Biochemist: The target is a NIPSNAP domain-containing protein from a Caldilineaceae bacterium: MLVDRRILHIARDKMDEAVTILTQELARVSWQRPARVYRPAVAAFDQIIVEVEFENWEEMEGFWAGWNGAPETAEFWKMWAEVARPGGSRELWETTE

The starting binder is this nanobody, numbered sequentially along its chain: QVQLVESGGGSVQAGGSLRLSCAASGYTYSIDAMGWFRQAPGKEREGVAALQIATGDTYYADSVKGRFTVSLDNAKNTVYLQMNSLKPEDTALYYCAADDIFGNGYLAEESYNYWGQGTQVTVSA

Backbone model:
Amino acid sequence: MLVDRRILHIARDKMDEAVTILTQELARVSWQRPARVYRPAVAAFDQIIVEVEFENWEEMEGFWAGWNGAPETAEFWKMWAEVARPGGSRELWETTE
Amino acid sequence: QVQLVESGGGSVQAGGSLRLSCAASGYTYSIDAMGWFRQAPGKEREGVAALQIATGDTYYADSVKGRFTVSLDNAKNTVYLQMNSLKPEDTALYYCAADDIFGNGYLAEESYNYWGQGTQVTVSA
């Protein structure tokens, strides 16, 4: 499996709103493979991790193309702009099993 | 990966115009924003103009508002920077940048994880 992980930087005092925006978008998309939102338990403050799993590169490309082409995605970006900060990172991981 | 290739730089007299282009290729479907940055000799790189692809929203540094316009050709995955009323202080190496990390602050360097090689703009007095 391919794990597409983003580490997202969140504006001060916007953690709950950011989690809500992300979990609602994951529910709307209803992806057939695991997709998760993580908030800090013991970790860097004001960061969220989002992971989406894919079978391979082709599936991942198709997923992002579909999401970016959907009319609802512009609304996600408008809400996201109210809670996100500059920065972040993206990592691609392969599972070993 | 995403590759970014800038073009359109050159020399121009003050008051003139130039149009920069940045063509994006590779895995571009997850790009959410593209921006233009510049670095003059001995100075830090600074954000100039940016565009959020899904919303069409644009962002400009105060020093270029009203003179520079950023635009996108989705069909070609190409972002443009139209630079009018150029001044000697606009002389810099201009970089294209792209974001797939969901960062806010589209004039901030840390919101971008893909960078071009740069194209030189020189404005003579």

Structural biologist: All structures and outcomes here are computed predictions, plausible but untested by experiment.

Biochemist: The first trial is D100Q, in the binder's CDR3. What happens?

Structural biologist: Predicted affinity falls. D100 lies against the target's R90 and forms a salt bridge with it. Glutamine keeps the backbone hydrogen bond to target R6 but offers R90 only a neutral hydrogen bond, so the missing charge probably explains the loss. The starting design remains our template, the best design so far, on which each new change is made.

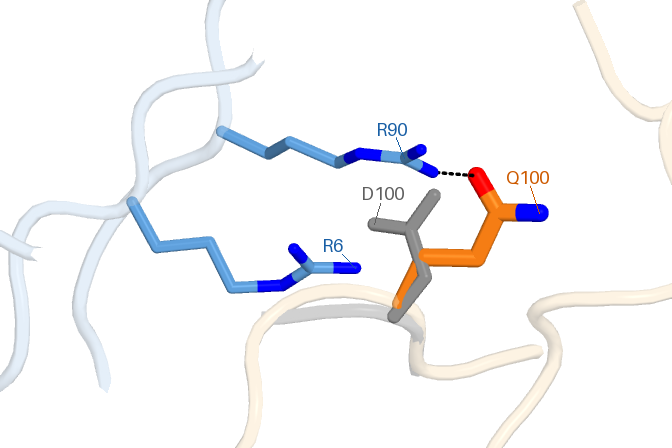
D100Q is shown with the old side chain in gray, the new one in orange, and target residues R6 and R90 in blue. Throughout, dashed lines are the polar contacts of just the one model drawn; the text counts only contacts that most of the models share.

Biochemist: What about G103S, in the same loop?

Structural biologist: The modelled interface improves. Glycine only grazes the target's R85 and G87, whereas serine hydrogen-bonds to the G87 backbone. A small hydroxyl-bearing side chain seems well suited to this stretch of target main chain. G103S joins the template.

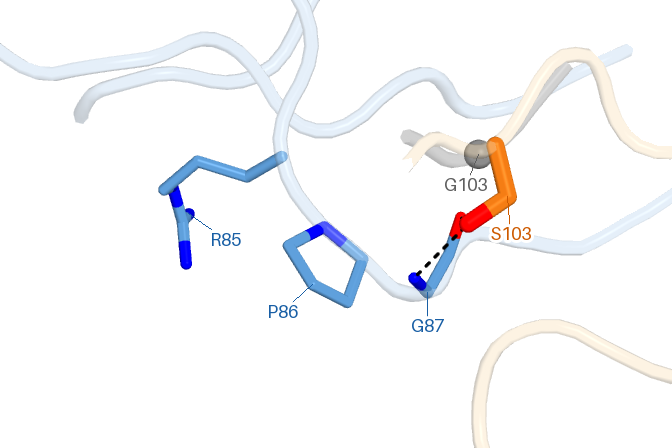
G103S is shown with target residues R85, P86 and G87.

Biochemist: How does I101G fare?

Structural biologist: It is expected to hurt. Isoleucine rests on the target's G88, S89 and R90, and glycine merely brushes that area. The binder's A54 also loses contact with target W77. Removing the side chain likely sacrifices packing and may loosen the loop.

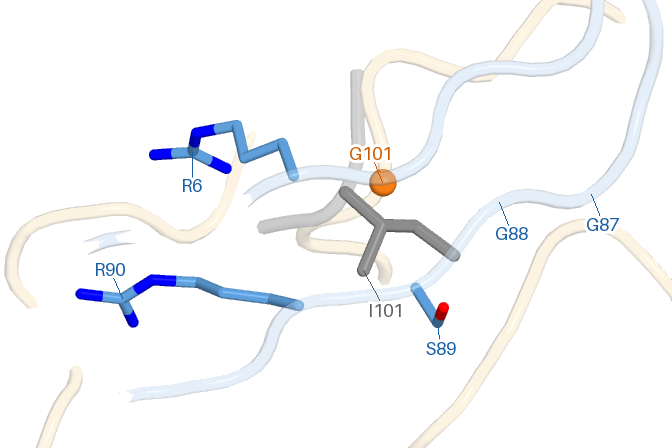
I101G is shown with target R6 and residues G87 through R90.

Biochemist: And adding a hydroxyl with F102Y?

Structural biologist: Predicted affinity is about the same, so the template keeps F102. That ring nestles among the target's R6, L8, W64, W67, F76, W77 and W80, a largely aromatic pocket. Tyrosine retains the backbone hydrogen bond to W80 and adds a hydrogen bond to target N68, but gives up packing against L8, F76 and W80. Neighboring contacts shift too, and the gains and losses may simply cancel.

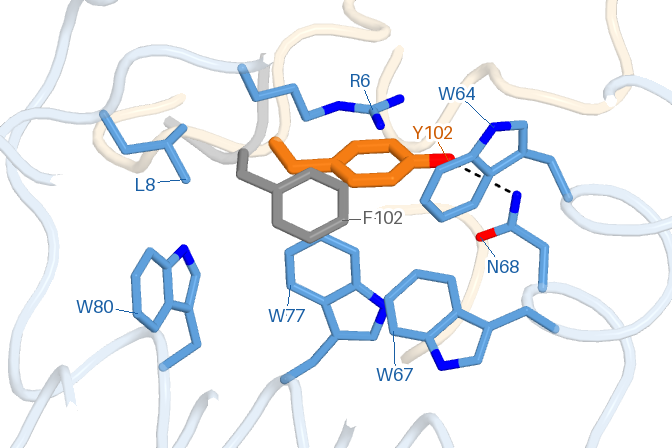
F102Y is shown among target residues R6, L8, W64, W67, N68, W77 and W80.

Biochemist: What does I101E do?

Structural biologist: Predicted affinity falls sharply. Glutamate still lies against the target's G88 and S89, but loses isoleucine's contact with R90 and forms no salt bridge there. In the binder's CDR2, T55 gains contact with target A74 and W77 as A54 leaves W77. These modest shifts hardly explain so large a drop; the cost of partly burying an unpaired charge might.

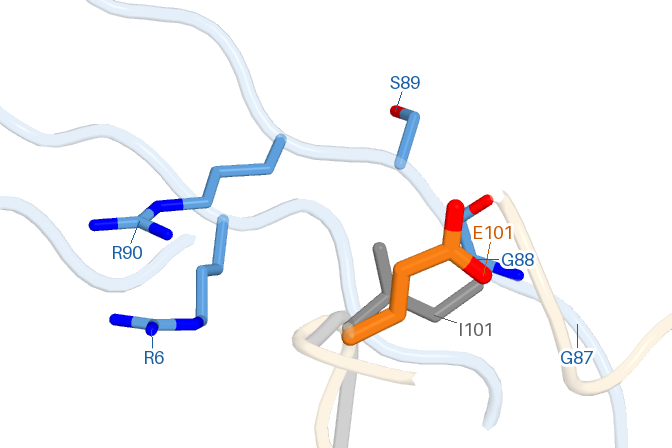
I101E is shown with target R6 and residues G87 through R90.

Biochemist: Further along CDR3, what is the effect of E110L?

Structural biologist: The predicted effect is negative. Glutamate's packing against target P86 gives way to a hydrogen bond between the backbones of binder L110 and target G87. The binder's I101 and S103 gain hydrogen bonds as well, but its A54, I101 and F102 lose packing against target W77, R90 and L8, respectively. Apparently the new bonds do not repay those losses.

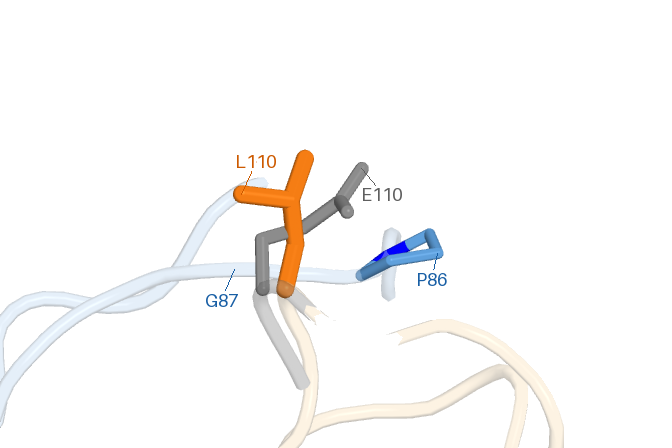
E110L is shown beside target residues P86 and G87.

Biochemist: The next trial combines two changes, Q52L+F102M. How does it turn out?

Structural biologist: This design is predicted to bind more tightly, and both changes enter the template. In CDR2, leucine touches target W77 as glutamine did, but presents a more hydrophobic surface to the indole. Methionine keeps contact with the target's R6, L8, F76 and W77 and the backbone hydrogen bond to W80, while dropping the ring's packing against W64, W67 and W80.

Elsewhere, binder T55 settles against target A74 and W77, and binder I101 trades its contact with target R90 for a backbone hydrogen bond to R6. Leucine's nonpolar surface or methionine's flexibility could be responsible, but this trial cannot separate them.

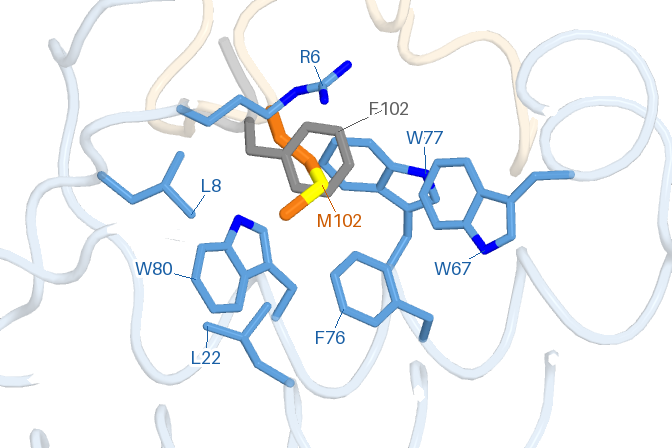
F102M is shown among target residues R6, L8, L22, W67, F76, W77 and W80.

Biochemist: What if that leucine becomes aromatic, with L52Y?

Structural biologist: The modelled interface deteriorates greatly. Both side chains touch target W77, and the contact differences arise in CDR3. Binder N104 shifts its packing from target R85 to A81, and binder E110 loses its packing against target G87 as binder S111 bonds to that residue's backbone. Tyrosine may be too bulky here, though the contacts alone do not account for the size of the loss.

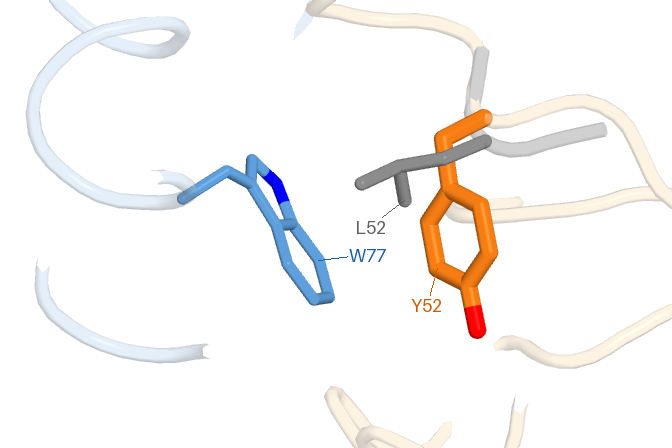
L52Y is shown beside target residue W77.

Biochemist: What comes of N104G?

Structural biologist: The predicted effect is neutral. Asparagine hydrogen-bonds to the backbone of target A81 and A84 and leans on A84 and R85. Glycine instead makes a main-chain hydrogen bond with R85, which may compensate, even though the binder's M102 and E110 each lose some packing. The template retains N104.

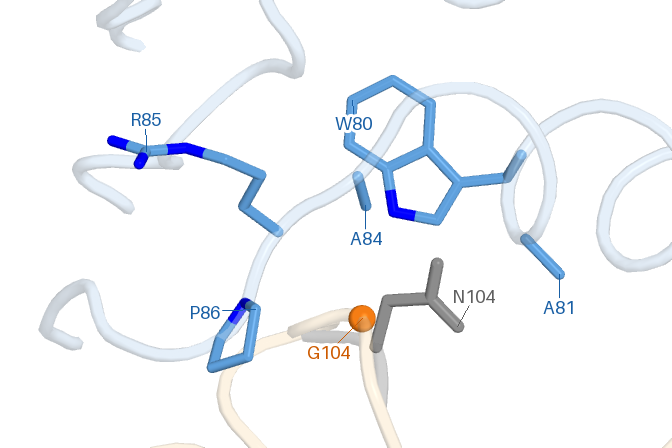
N104G is shown with target residues W80, A81, A84, R85 and P86.

Biochemist: And Y106V, also in CDR3?

Structural biologist: That variant is predicted to bind more weakly. Tyrosine only skims target W77, valine makes no lasting target contact, and binder T55 loses its hold on W77. The large ring may support the surrounding loops, which would let it matter with little direct contact.

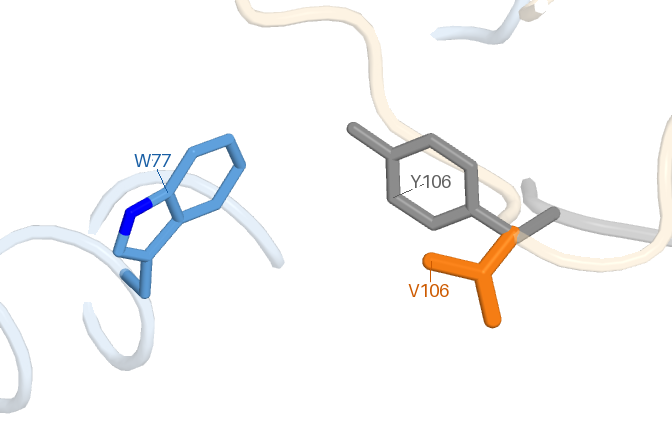
Y106V is shown with target residue W77.

Biochemist: Returning to position 100, how does D100L do?

Structural biologist: It is expected to hurt badly. Aspartate's salt bridge and packing with target R90 both disappear, and leucine finds no stable partner on the target. Glutamine, which could still hydrogen-bond to R90, costs less in its own trial. Together they suggest that this arginine calls for a polar partner, preferably a negatively charged one.

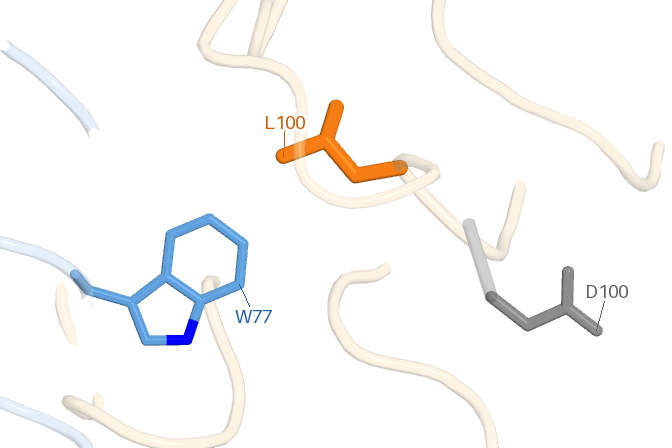
D100L is shown with target residue W77, with the old binder superimposed on the new pose.

Biochemist: What happens with I101E+S103W?

Structural biologist: The predicted effect is strongly negative. In the template, I101 makes a backbone hydrogen bond to target R6 and rests on G88 and S89, while S103 bonds to the backbone of target G87. The variant cannot be placed reliably on the target, so its contacts are unknown. I101E is very damaging alone on an earlier template, so we cannot tell what the tryptophan adds.

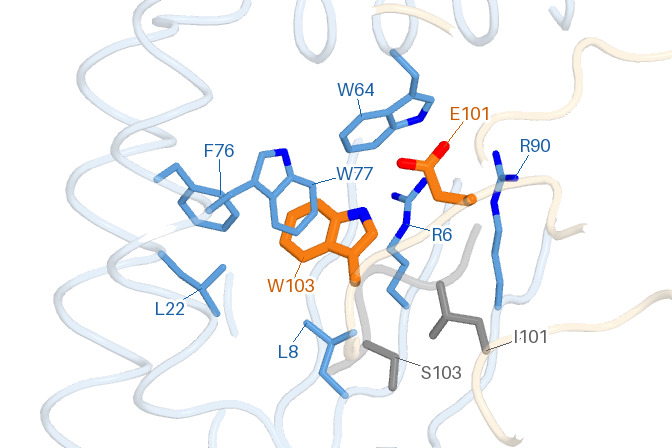
I101E+S103W is shown with target residues R6, L8, L22, W64, F76, W77 and R90.

Biochemist: Over in CDR1, what does D32N do?

Structural biologist: Predicted affinity rises, and D32N goes into the template. Aspartate and asparagine both lie against target W77, so the contacts offer no explanation. One possibility is that a neutral amide is easier to shield from water beside tryptophan than a carboxylate of similar size.

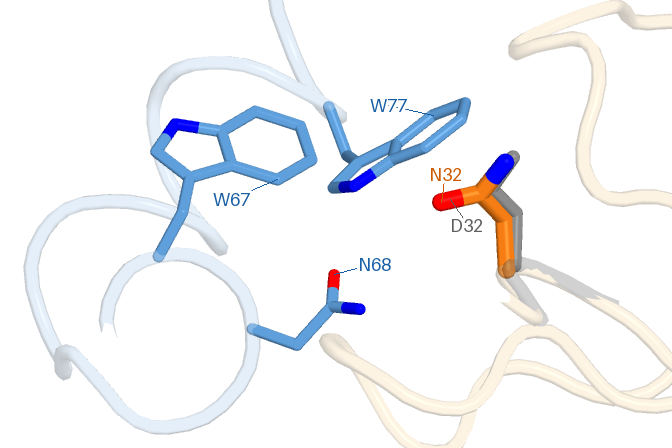
D32N is shown with target residues W67, N68 and W77.

Biochemist: How about M102W+S103V?

Structural biologist: The modelled interface deteriorates. Tryptophan reaches more of the pocket than methionine does in this template, adding packing against the target's R6, L22, W64 and W80. Valine, however, loses serine's hydrogen bonds to target W80 and G87. Binder S30 also leaves target W64, binder I101 loses its bond to target R6, and binder N104 rearranges its contacts. Crowding by tryptophan, loss of the hydroxyl, or both could be at fault.

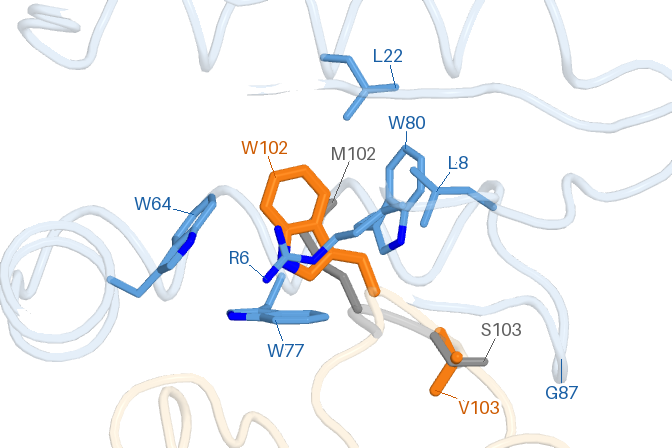
M102W+S103V is shown with target residues R6, L8, L22, W64, W77, W80 and G87.

Biochemist: What about removing a CDR1 hydroxyl with Y29F?

Structural biologist: Predicted affinity holds roughly steady. Either residue sits against target A65 and makes a backbone hydrogen bond to target N68, so the hydroxyl appears dispensable. The template keeps Y29.

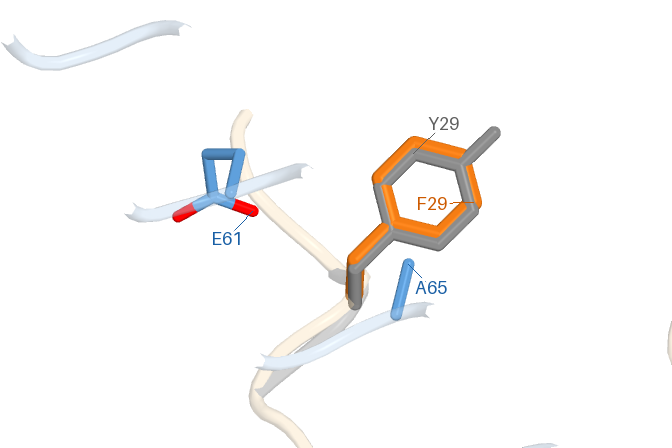
Y29F is shown with target residues E61 and A65.

Biochemist: And I53V, in CDR2?

Structural biologist: It is expected neither to help nor to hurt. Neither side chain keeps any contact with the target, which probably explains why trimming a carbon matters so little. I53 stays.

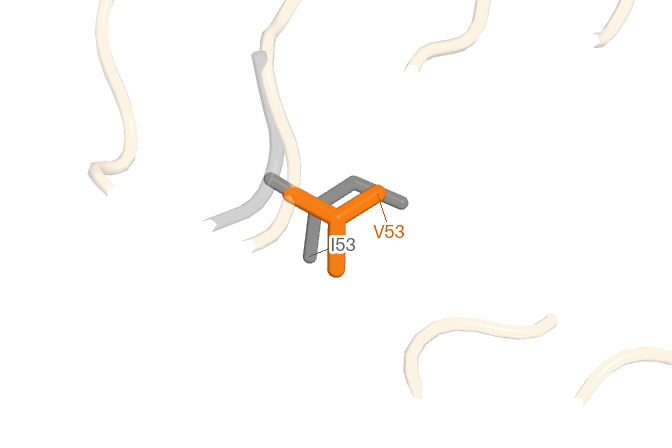
I53V is shown with no target residue near enough to be drawn.

Biochemist: Which design is best overall?

Structural biologist: The one carrying D32N+Q52L+F102M+G103S. It is predicted to bind far more tightly than the starting design, and its interface is modelled with confidence. Its sequence is: QVQLVESGGGSVQAGGSLRLSCAASGYTYSINAMGWFRQAPGKEREGVAALLIATGDTYYADSVKGRFTVSLDNAKNTVYLQMNSLKPEDTALYYCAADDIMSNGYLAEESYNYWGQGTQVTVSA

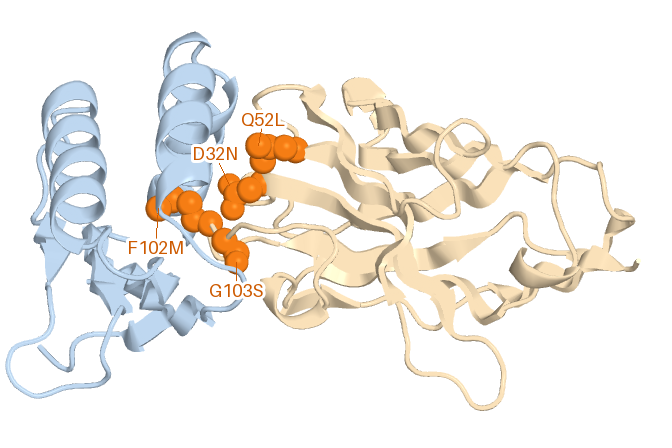
The whole final complex is shown with the target in pale blue, the binder in pale orange, and side chains that differ from the start as orange spheres.

Biochemist: So what does this target want from a binder?

Structural biologist: The predictions favor an interface built around binder positions 100 to 103. They prefer aspartate at 100 to pair with target R90, and hydrophobic isoleucine at 101 to cover target G88 and S89. Position 102 suits a hydrophobic side chain that fits the aromatic pocket, and 103 a small hydrogen-bond donor, serine, for the backbone of target G87.

Around target W77, they favor neutral, medium-sized binder residues: asparagine at 32 and leucine at 52, although leucine's gain is seen only together with methionine at 102. The binder's Y106 and E110 are worth keeping. Its Y27, Y29 and S30 cover the target's helical surface, and Y29F, I53V and N104G are all tolerated.

The predictions argue against removing the charge at binder position 100, placing glycine or especially glutamate at 101, putting tyrosine at 52, or combining tryptophan at 102 with valine at 103.